# Fitting a minibinder to an Hpt domain

How do you cover an oily patch of protein when charged and polar side chains lie all around it? That is the problem posed by this Hpt domain-containing protein from Eubacteriales incertae sedis. Its largely helical site mixes leucine, valine and phenylalanine with lysine, arginine and asparagine, so a partner must bury nonpolar surface without stranding polar groups away from water.

The target sequence: MEMKTALALGKAGVDTEAALRRLGGNTMLYEKVLIKFLDDQSFSEIGPALEQDDFETALKAAHTLKGVSANLGMNRLADACARIVSQIRAEKTEEAKTAYPELADAYNAVCAVLADEKADE

The starting 68-residue minibinder: STKAERKAVIEKRYEKLKAKIKALKETGSASKDKIDMLESLLRGYELILEDFDPDGHEGFLDLVESAV

Every structure and outcome here is computed, and none has been measured. All replacements are in the binder, and each mutant is built from and compared with the running best, initially the starting design.

## 1. M37Y/L63R

Binder Met37, in helix 2, rests on target Leu29 and Lys32, while binder Leu63, in helix 3, meets target Val33, Lys36 and Phe37. Does M37Y/L63R show enhanced affinity over the running best?

No, predicted affinity is greatly diminished, and no reliable bound arrangement emerges. A charge facing nonpolar residues could be responsible, as could the bulky ring, but the two effects cannot be separated.

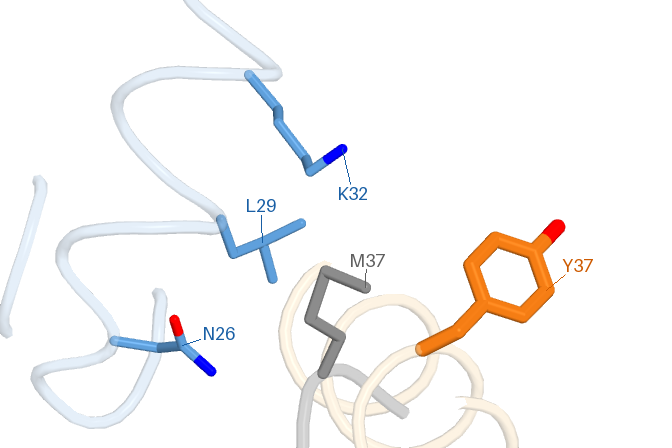
M37Y is overlaid on the earlier design's pose, with the old side chain gray, the new one orange, and target Asn26, Leu29 and Lys32 blue. Dashes in these pictures mark polar contacts in a single prediction; some don't hold up in repeat predictions, and the text doesn't count them.

## 2. M37I

Binder Met37 still lies against target Leu29 and Lys32. Could M37I give the binder a tighter hold?

Yes, the predicted hold is tighter, and this mutant becomes the running best. Ile37 keeps those neighbors and adds target Met28, while binder Ala67 reaches target Lys36. A branched side chain, less flexible than methionine, may give up less freedom on settling into this patch.

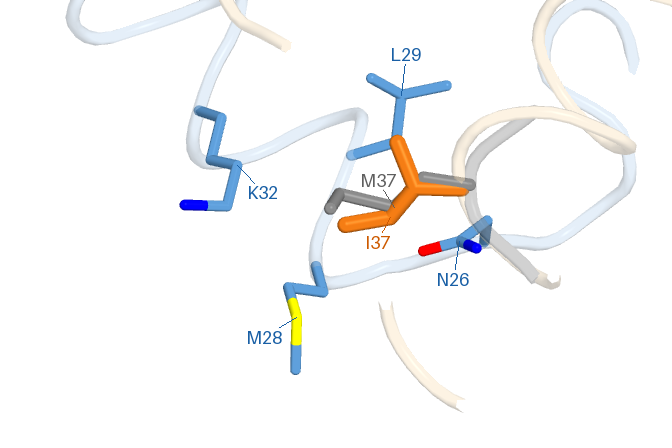
M37I is shown with target Asn26, Met28, Leu29 and Lys32.

## 3. D36N

Binder Asp36, in helix 2, shares a backbone hydrogen bond with target Asn26. D36N: keep or toss?

Toss; predicted binding worsens sharply. Asn36 only grazes Asn26, and binder Ile37 loses target Met28. Since the side chains are similar in size, the negative charge may matter, perhaps by helping to position the helix near a site rich in basic residues.

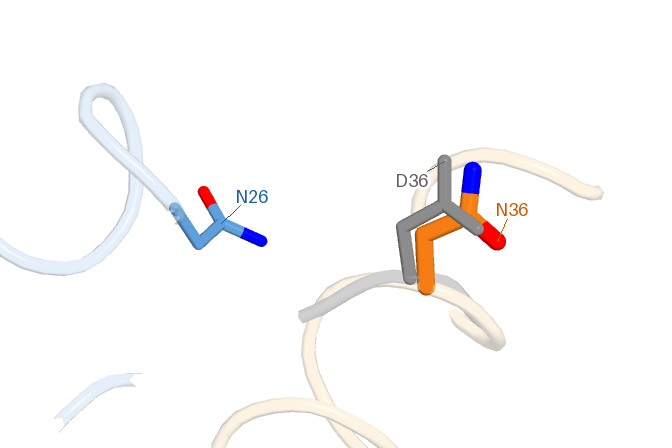
D36N appears beside target Asn26.

## 4. S66G

Binder Ser66, near the end of helix 3, leans on target Lys36. Does S66G enhance affinity?

No, computed affinity is much diminished. Gly66 hardly reaches Lys36, and binder Ile37 parts from target Met28. Glycine removes the side chain and favors helices poorly, so it probably costs both contact and local order.

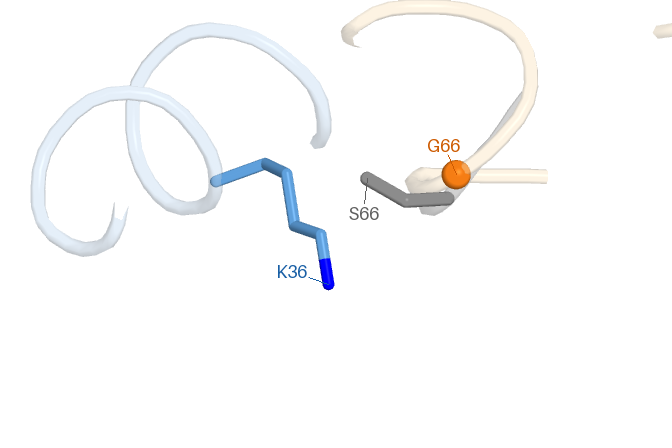
S66G is drawn with target Lys36.

## 5. F60Y/A67D

In helix 3, binder Phe60 nestles against target Leu23, Asn71 and Leu72, and binder Ala67 against target Lys32, Val33 and Lys36. Could F60Y/A67D tighten the hold?

No, the modelled hold is far looser, and the binder cannot be placed with confidence. Both replacements bring polar groups toward nonpolar side chains, and either might pay too much for shedding water.

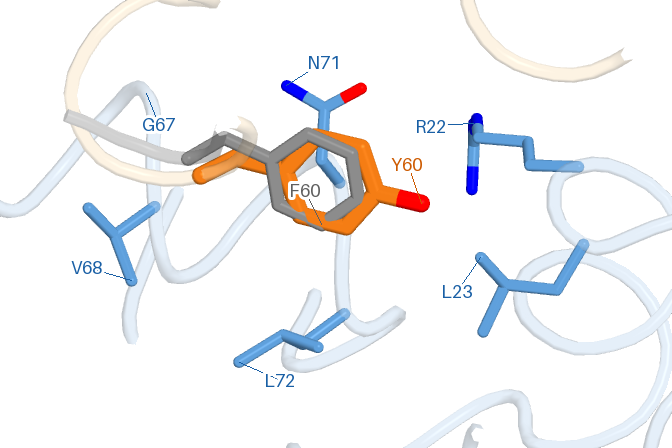
F60Y is shown among target Arg22, Leu23, Gly67, Val68, Asn71 and Leu72.

## 6. D36N/D53N

Binder Asp36 has its backbone hydrogen bond to target Asn26, while binder Asp53, in a loop, just brushes target His63. Should we keep or toss D36N/D53N?

Toss; binding is predicted to be much worse. Asn36 scarcely meets Asn26, Asn53 has no lasting target contact, and binder Asp55 stops packing against His63. D36N alone already carries a large penalty, so the effect of D53N remains unclear.

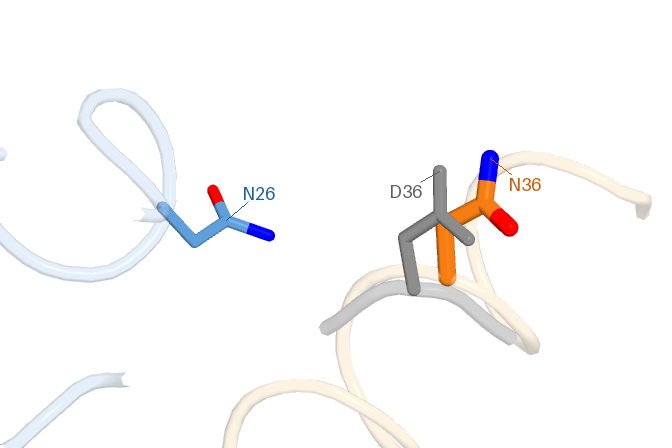
The D36N replacement is pictured with target Asn26.

## 7. G56N/G59A

In helix 3, binder Gly56 skims target Gly67 and Val68, and binder Gly59 skims that same valine. Does G56N/G59A show enhanced affinity over the running best?

Yes, predicted affinity is enhanced, and both replacements are carried forward. Asn56 forms a backbone hydrogen bond with target Asn71, Ala59 lightly touches target Thr64 and Val68, and binder Arg43 now meets target Gly24. Replacing glycines may also steady the helix, although neither replacement can be credited separately.

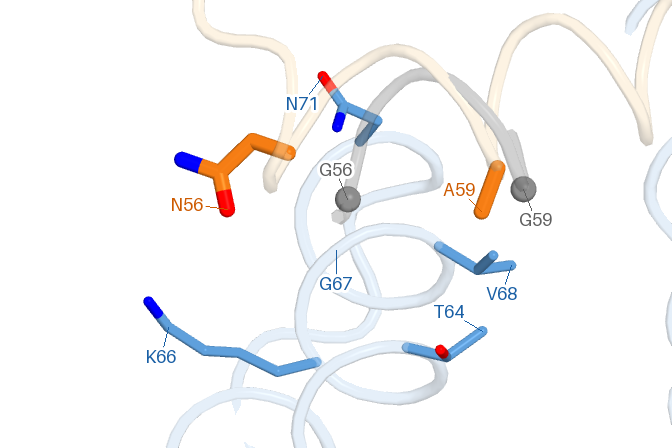
G56N/G59A appears with target Thr64, Lys66, Gly67, Val68 and Asn71.

## 8. I37M

In the running best, binder Ile37 sits against target Met28 and Lys32. Could I37M give a tighter hold in this setting?

No, the expected hold is far looser. Met37 touches target Met28, Leu29 and Lys32. Binder Asp55 trades packing against target His63 for a salt bridge with target Lys66, binder Asn56 hydrogen-bonds to target Thr64 instead of Asn71, and binder Arg43 leaves target Gly24.

Methionine evidently can reach Met28 too. Isoleucine's advantage therefore seems to lie in how its shape seats the whole binder.

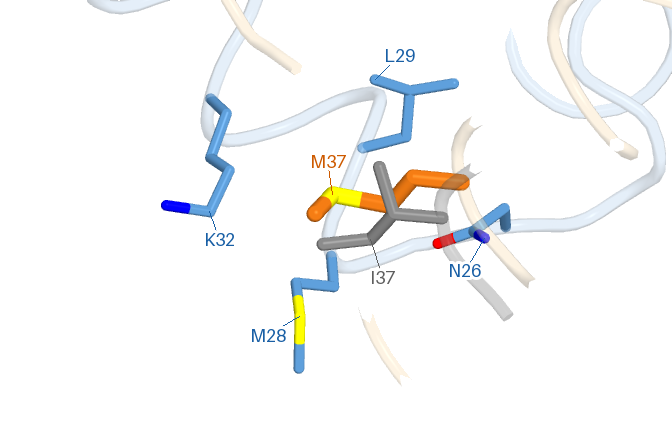
I37M is drawn beside target Asn26, Met28, Leu29 and Lys32.

## 9. L63S

Binder Leu63 covers target Val33, Lys36 and Phe37. L63S: keep or toss, as far as binding goes?

Toss; predicted binding falls steeply, leaving no trustworthy placement. Small, polar serine probably cannot stand in for leucine against the valine, the aromatic ring and the hydrocarbon stem of the lysine.

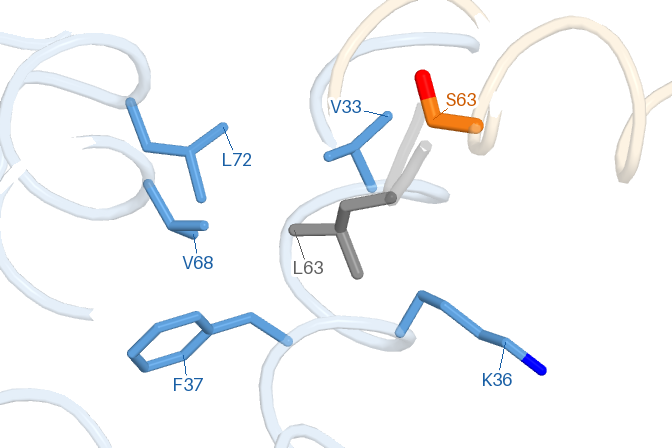
L63S is superimposed on the earlier design's pose, near target Val33, Lys36, Phe37, Val68 and Leu72.

## 10. F52Y

Binder Phe52 lies in a loop and makes no consistent contact with the target. Could F52Y strengthen the hold?

Yes, the computed hold is tighter, and Tyr52 joins the running best. It makes no consistent target contact either, and binder Val64 loses its contact with target Leu29. The contacts do not explain this gain.

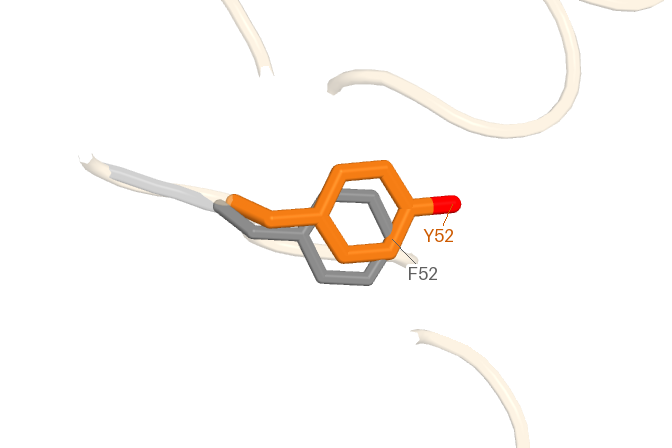
F52Y is shown with no target residue near enough to draw.

## 11. D33Q/S66P

Binder Asp33, in helix 2, touches target Met28, and binder Ser66 touches target Lys36. Does D33Q/S66P enhance affinity?

No, modelled affinity is diminished, although Gln33 and Pro66 keep the same partners. Proline lacks the backbone hydrogen-bond donor a helix uses and may strain helix 3, but the lost charge at position 33 could also contribute.

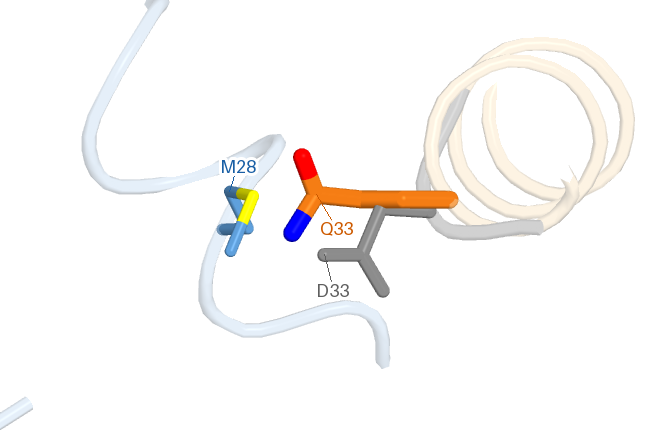
D33Q appears next to target Met28.

## 12. L47F

Binder Leu47, in helix 2, lies along target Arg22. Is L47F one to keep or to toss?

Toss; predicted binding worsens. Phe47 still meets Arg22, and binder Asp36 regains a backbone hydrogen bond to target Asn26. These contacts offer no clear cause, though the rigid ring may fit less comfortably than leucine.

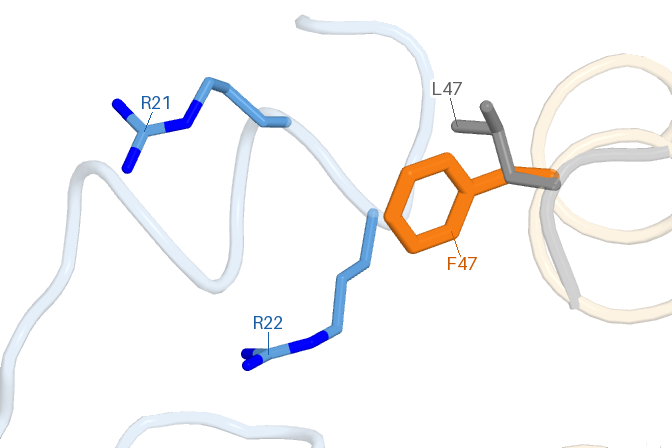
L47F is pictured with target Arg21 and Arg22.

## 13. L63D

Binder Leu63 contacts target Val33 and Phe37 as well as the positively charged Lys36. Could L63D give the binder a tighter hold?

No, the predicted hold is much looser, with no dependable bound structure. Any attraction to the lysine is probably outweighed by the cost of pressing a carboxylate onto a nonpolar surface.

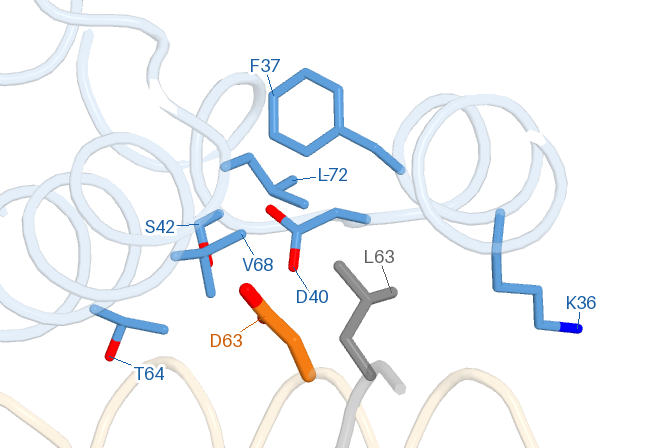
L63D is laid onto the earlier design's pose, with target residues including Lys36, Phe37, Asp40, Val68 and Leu72.

## 14. A59L

Binder Ala59 makes only glancing contact with target Thr64 and Val68. Does A59L show enhanced affinity over the running best?

No, expected affinity is diminished. Leu59 presses against Thr64 but no longer brushes Val68. The space may suit a small residue, with leucine crowding a partly polar neighbor.

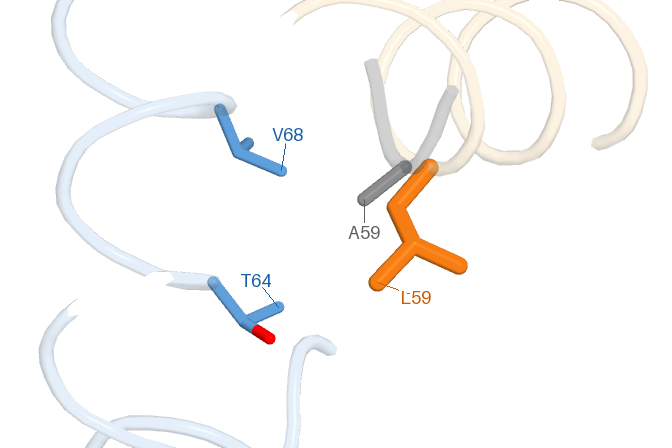
A59L is drawn with target Thr64 and Val68.

## 15. N56K/L63V

Binder Asn56 makes a backbone hydrogen bond with target Asn71, and binder Leu63 rests on target Val33, Lys36 and Phe37. N56K/L63V: keep or toss?

Either; predicted binding is about the same, so the running best stands. Lys56 preserves the backbone bond, while Val63 keeps Lys36 and exchanges Val33 and Phe37 for target Val68. The bond apparently does not require asparagine, and valine may supply enough nonpolar surface, though opposing effects could be cancelling.

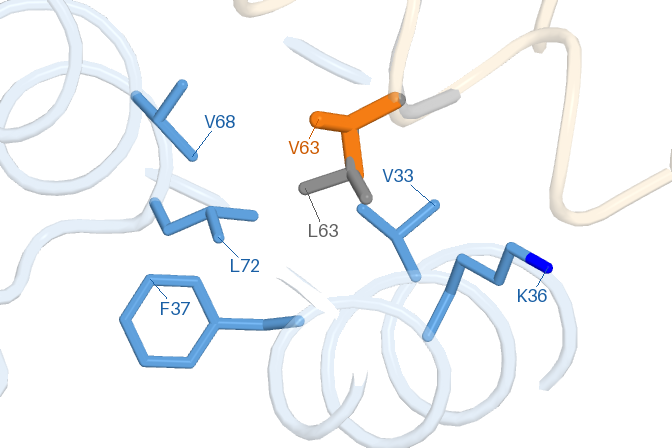
L63V appears among target Val33, Lys36, Phe37, Val68 and Leu72.

## 16. D36E

In the running best, binder Asp36 only grazes target Asn26. Could D36E tighten the hold?

No, the modelled hold stays similar, and Asp36 is retained. Glu36 touches Asn26 just as lightly. Set beside D36N, this suggests that negative charge matters more here than side-chain length.

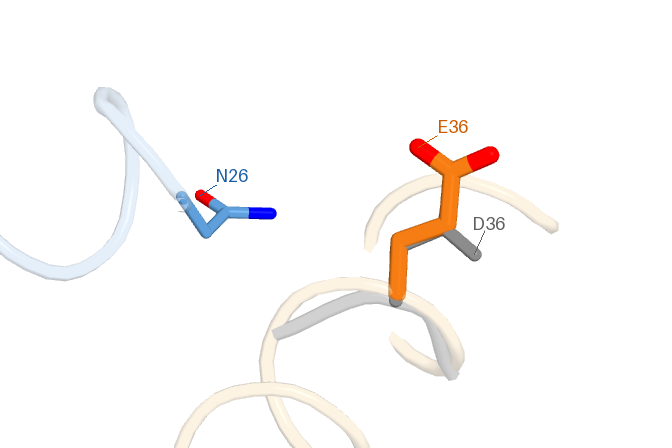
D36E is shown near target Asn26.

## 17. F60I/A67Y

Binder Phe60 fits against target Leu23, Asn71 and Leu72, while binder Ala67 adjoins target Lys32, Val33 and Lys36. Does F60I/A67Y enhance affinity?

No, predicted affinity is greatly diminished, and the binder's position becomes uncertain. Isoleucine may underfill the ring's space, tyrosine may overfill alanine's, or both may happen.

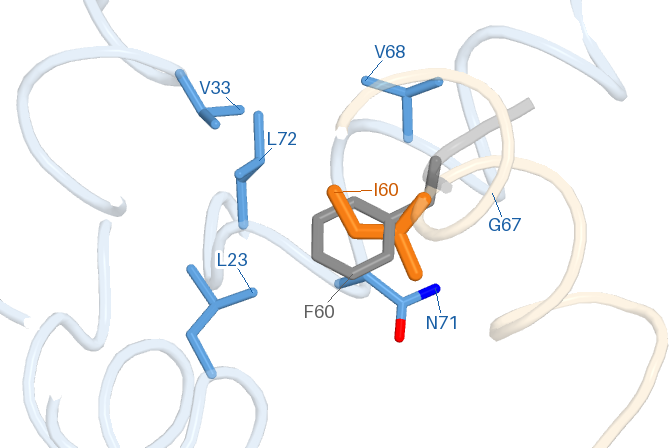
F60I is pictured with target Leu23, Val33, Gly67, Val68, Asn71 and Leu72.

## 18. F60L

The ring of binder Phe60 spans target Leu23, Asn71 and Leu72. Do we keep or toss F60L?

Toss; computed binding is far worse. Leu60 retains Asn71 and Leu72, but both it and binder Val64 lose target Leu23. Being nonpolar seems insufficient here without the reach and flat shape of the ring.

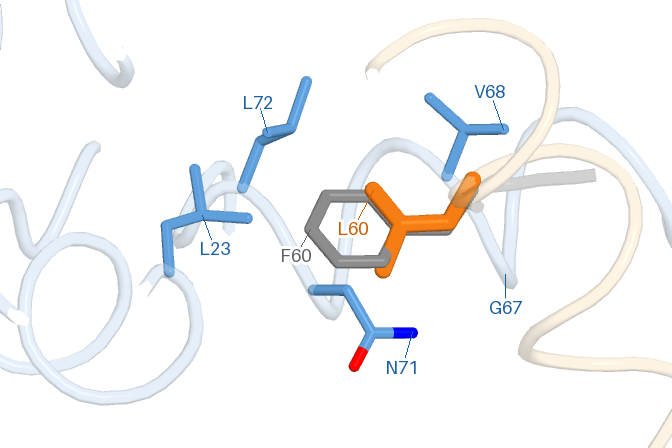
F60L is drawn among target Leu23, Gly67, Val68, Asn71 and Leu72.

## The resulting design

The overall best is mutant 10, which carries M37I/F52Y/G56N/G59A relative to the start. It is predicted to bind far better than the starting design, and its interface is modelled with confidence.

Its sequence: STKAERKAVIEKRYEKLKAKIKALKETGSASKDKIDILESLLRGYELILEDYDPDNHEAFLDLVESAV

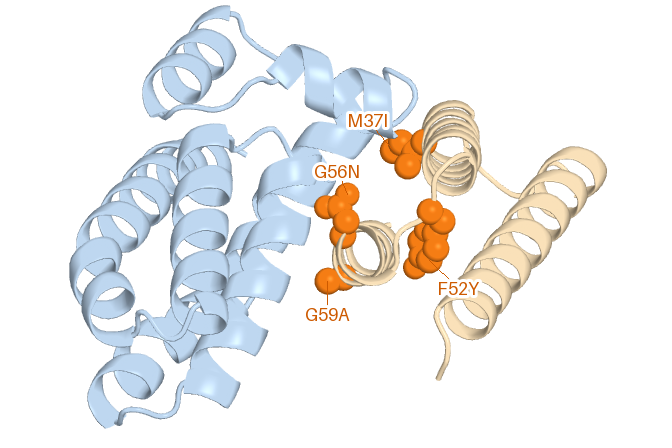
The whole final complex shows the target in pale blue and the binder in pale orange, with side chains that differ from the start as orange spheres.

## What does this target want from a binder?

The predictions favor a nonpolar face on binder helix 3. Phe60 spans target Leu23, Asn71 and Leu72; binder Leu63 covers target Val33, Lys36 and Phe37; and binder Val64 and Ala67 extend the cover around target Val33. Position 60 does best with phenylalanine. Position 63 appears to need a nonpolar side chain, with valine tolerated alongside N56K.

On binder helix 2, the predictions prefer isoleucine at 37 against target Met28, Leu29 and Lys32, an acidic residue at 36, and leucine over phenylalanine at 47. They also favor binder Asn56 and Ala59 as a pair, with a backbone hydrogen bond to target Asn71, and binder Tyr52 for reasons the contacts leave open.

For predicted binding, the choices to avoid in the binder are serine or aspartate at 63, leucine at 59 or 60, asparagine at 36 and glycine at 66. Tyrosine at 37, tyrosine or isoleucine at 60, arginine at 63, proline at 66 and aspartate or tyrosine at 67 also deserve caution, although each appears only together with another replacement.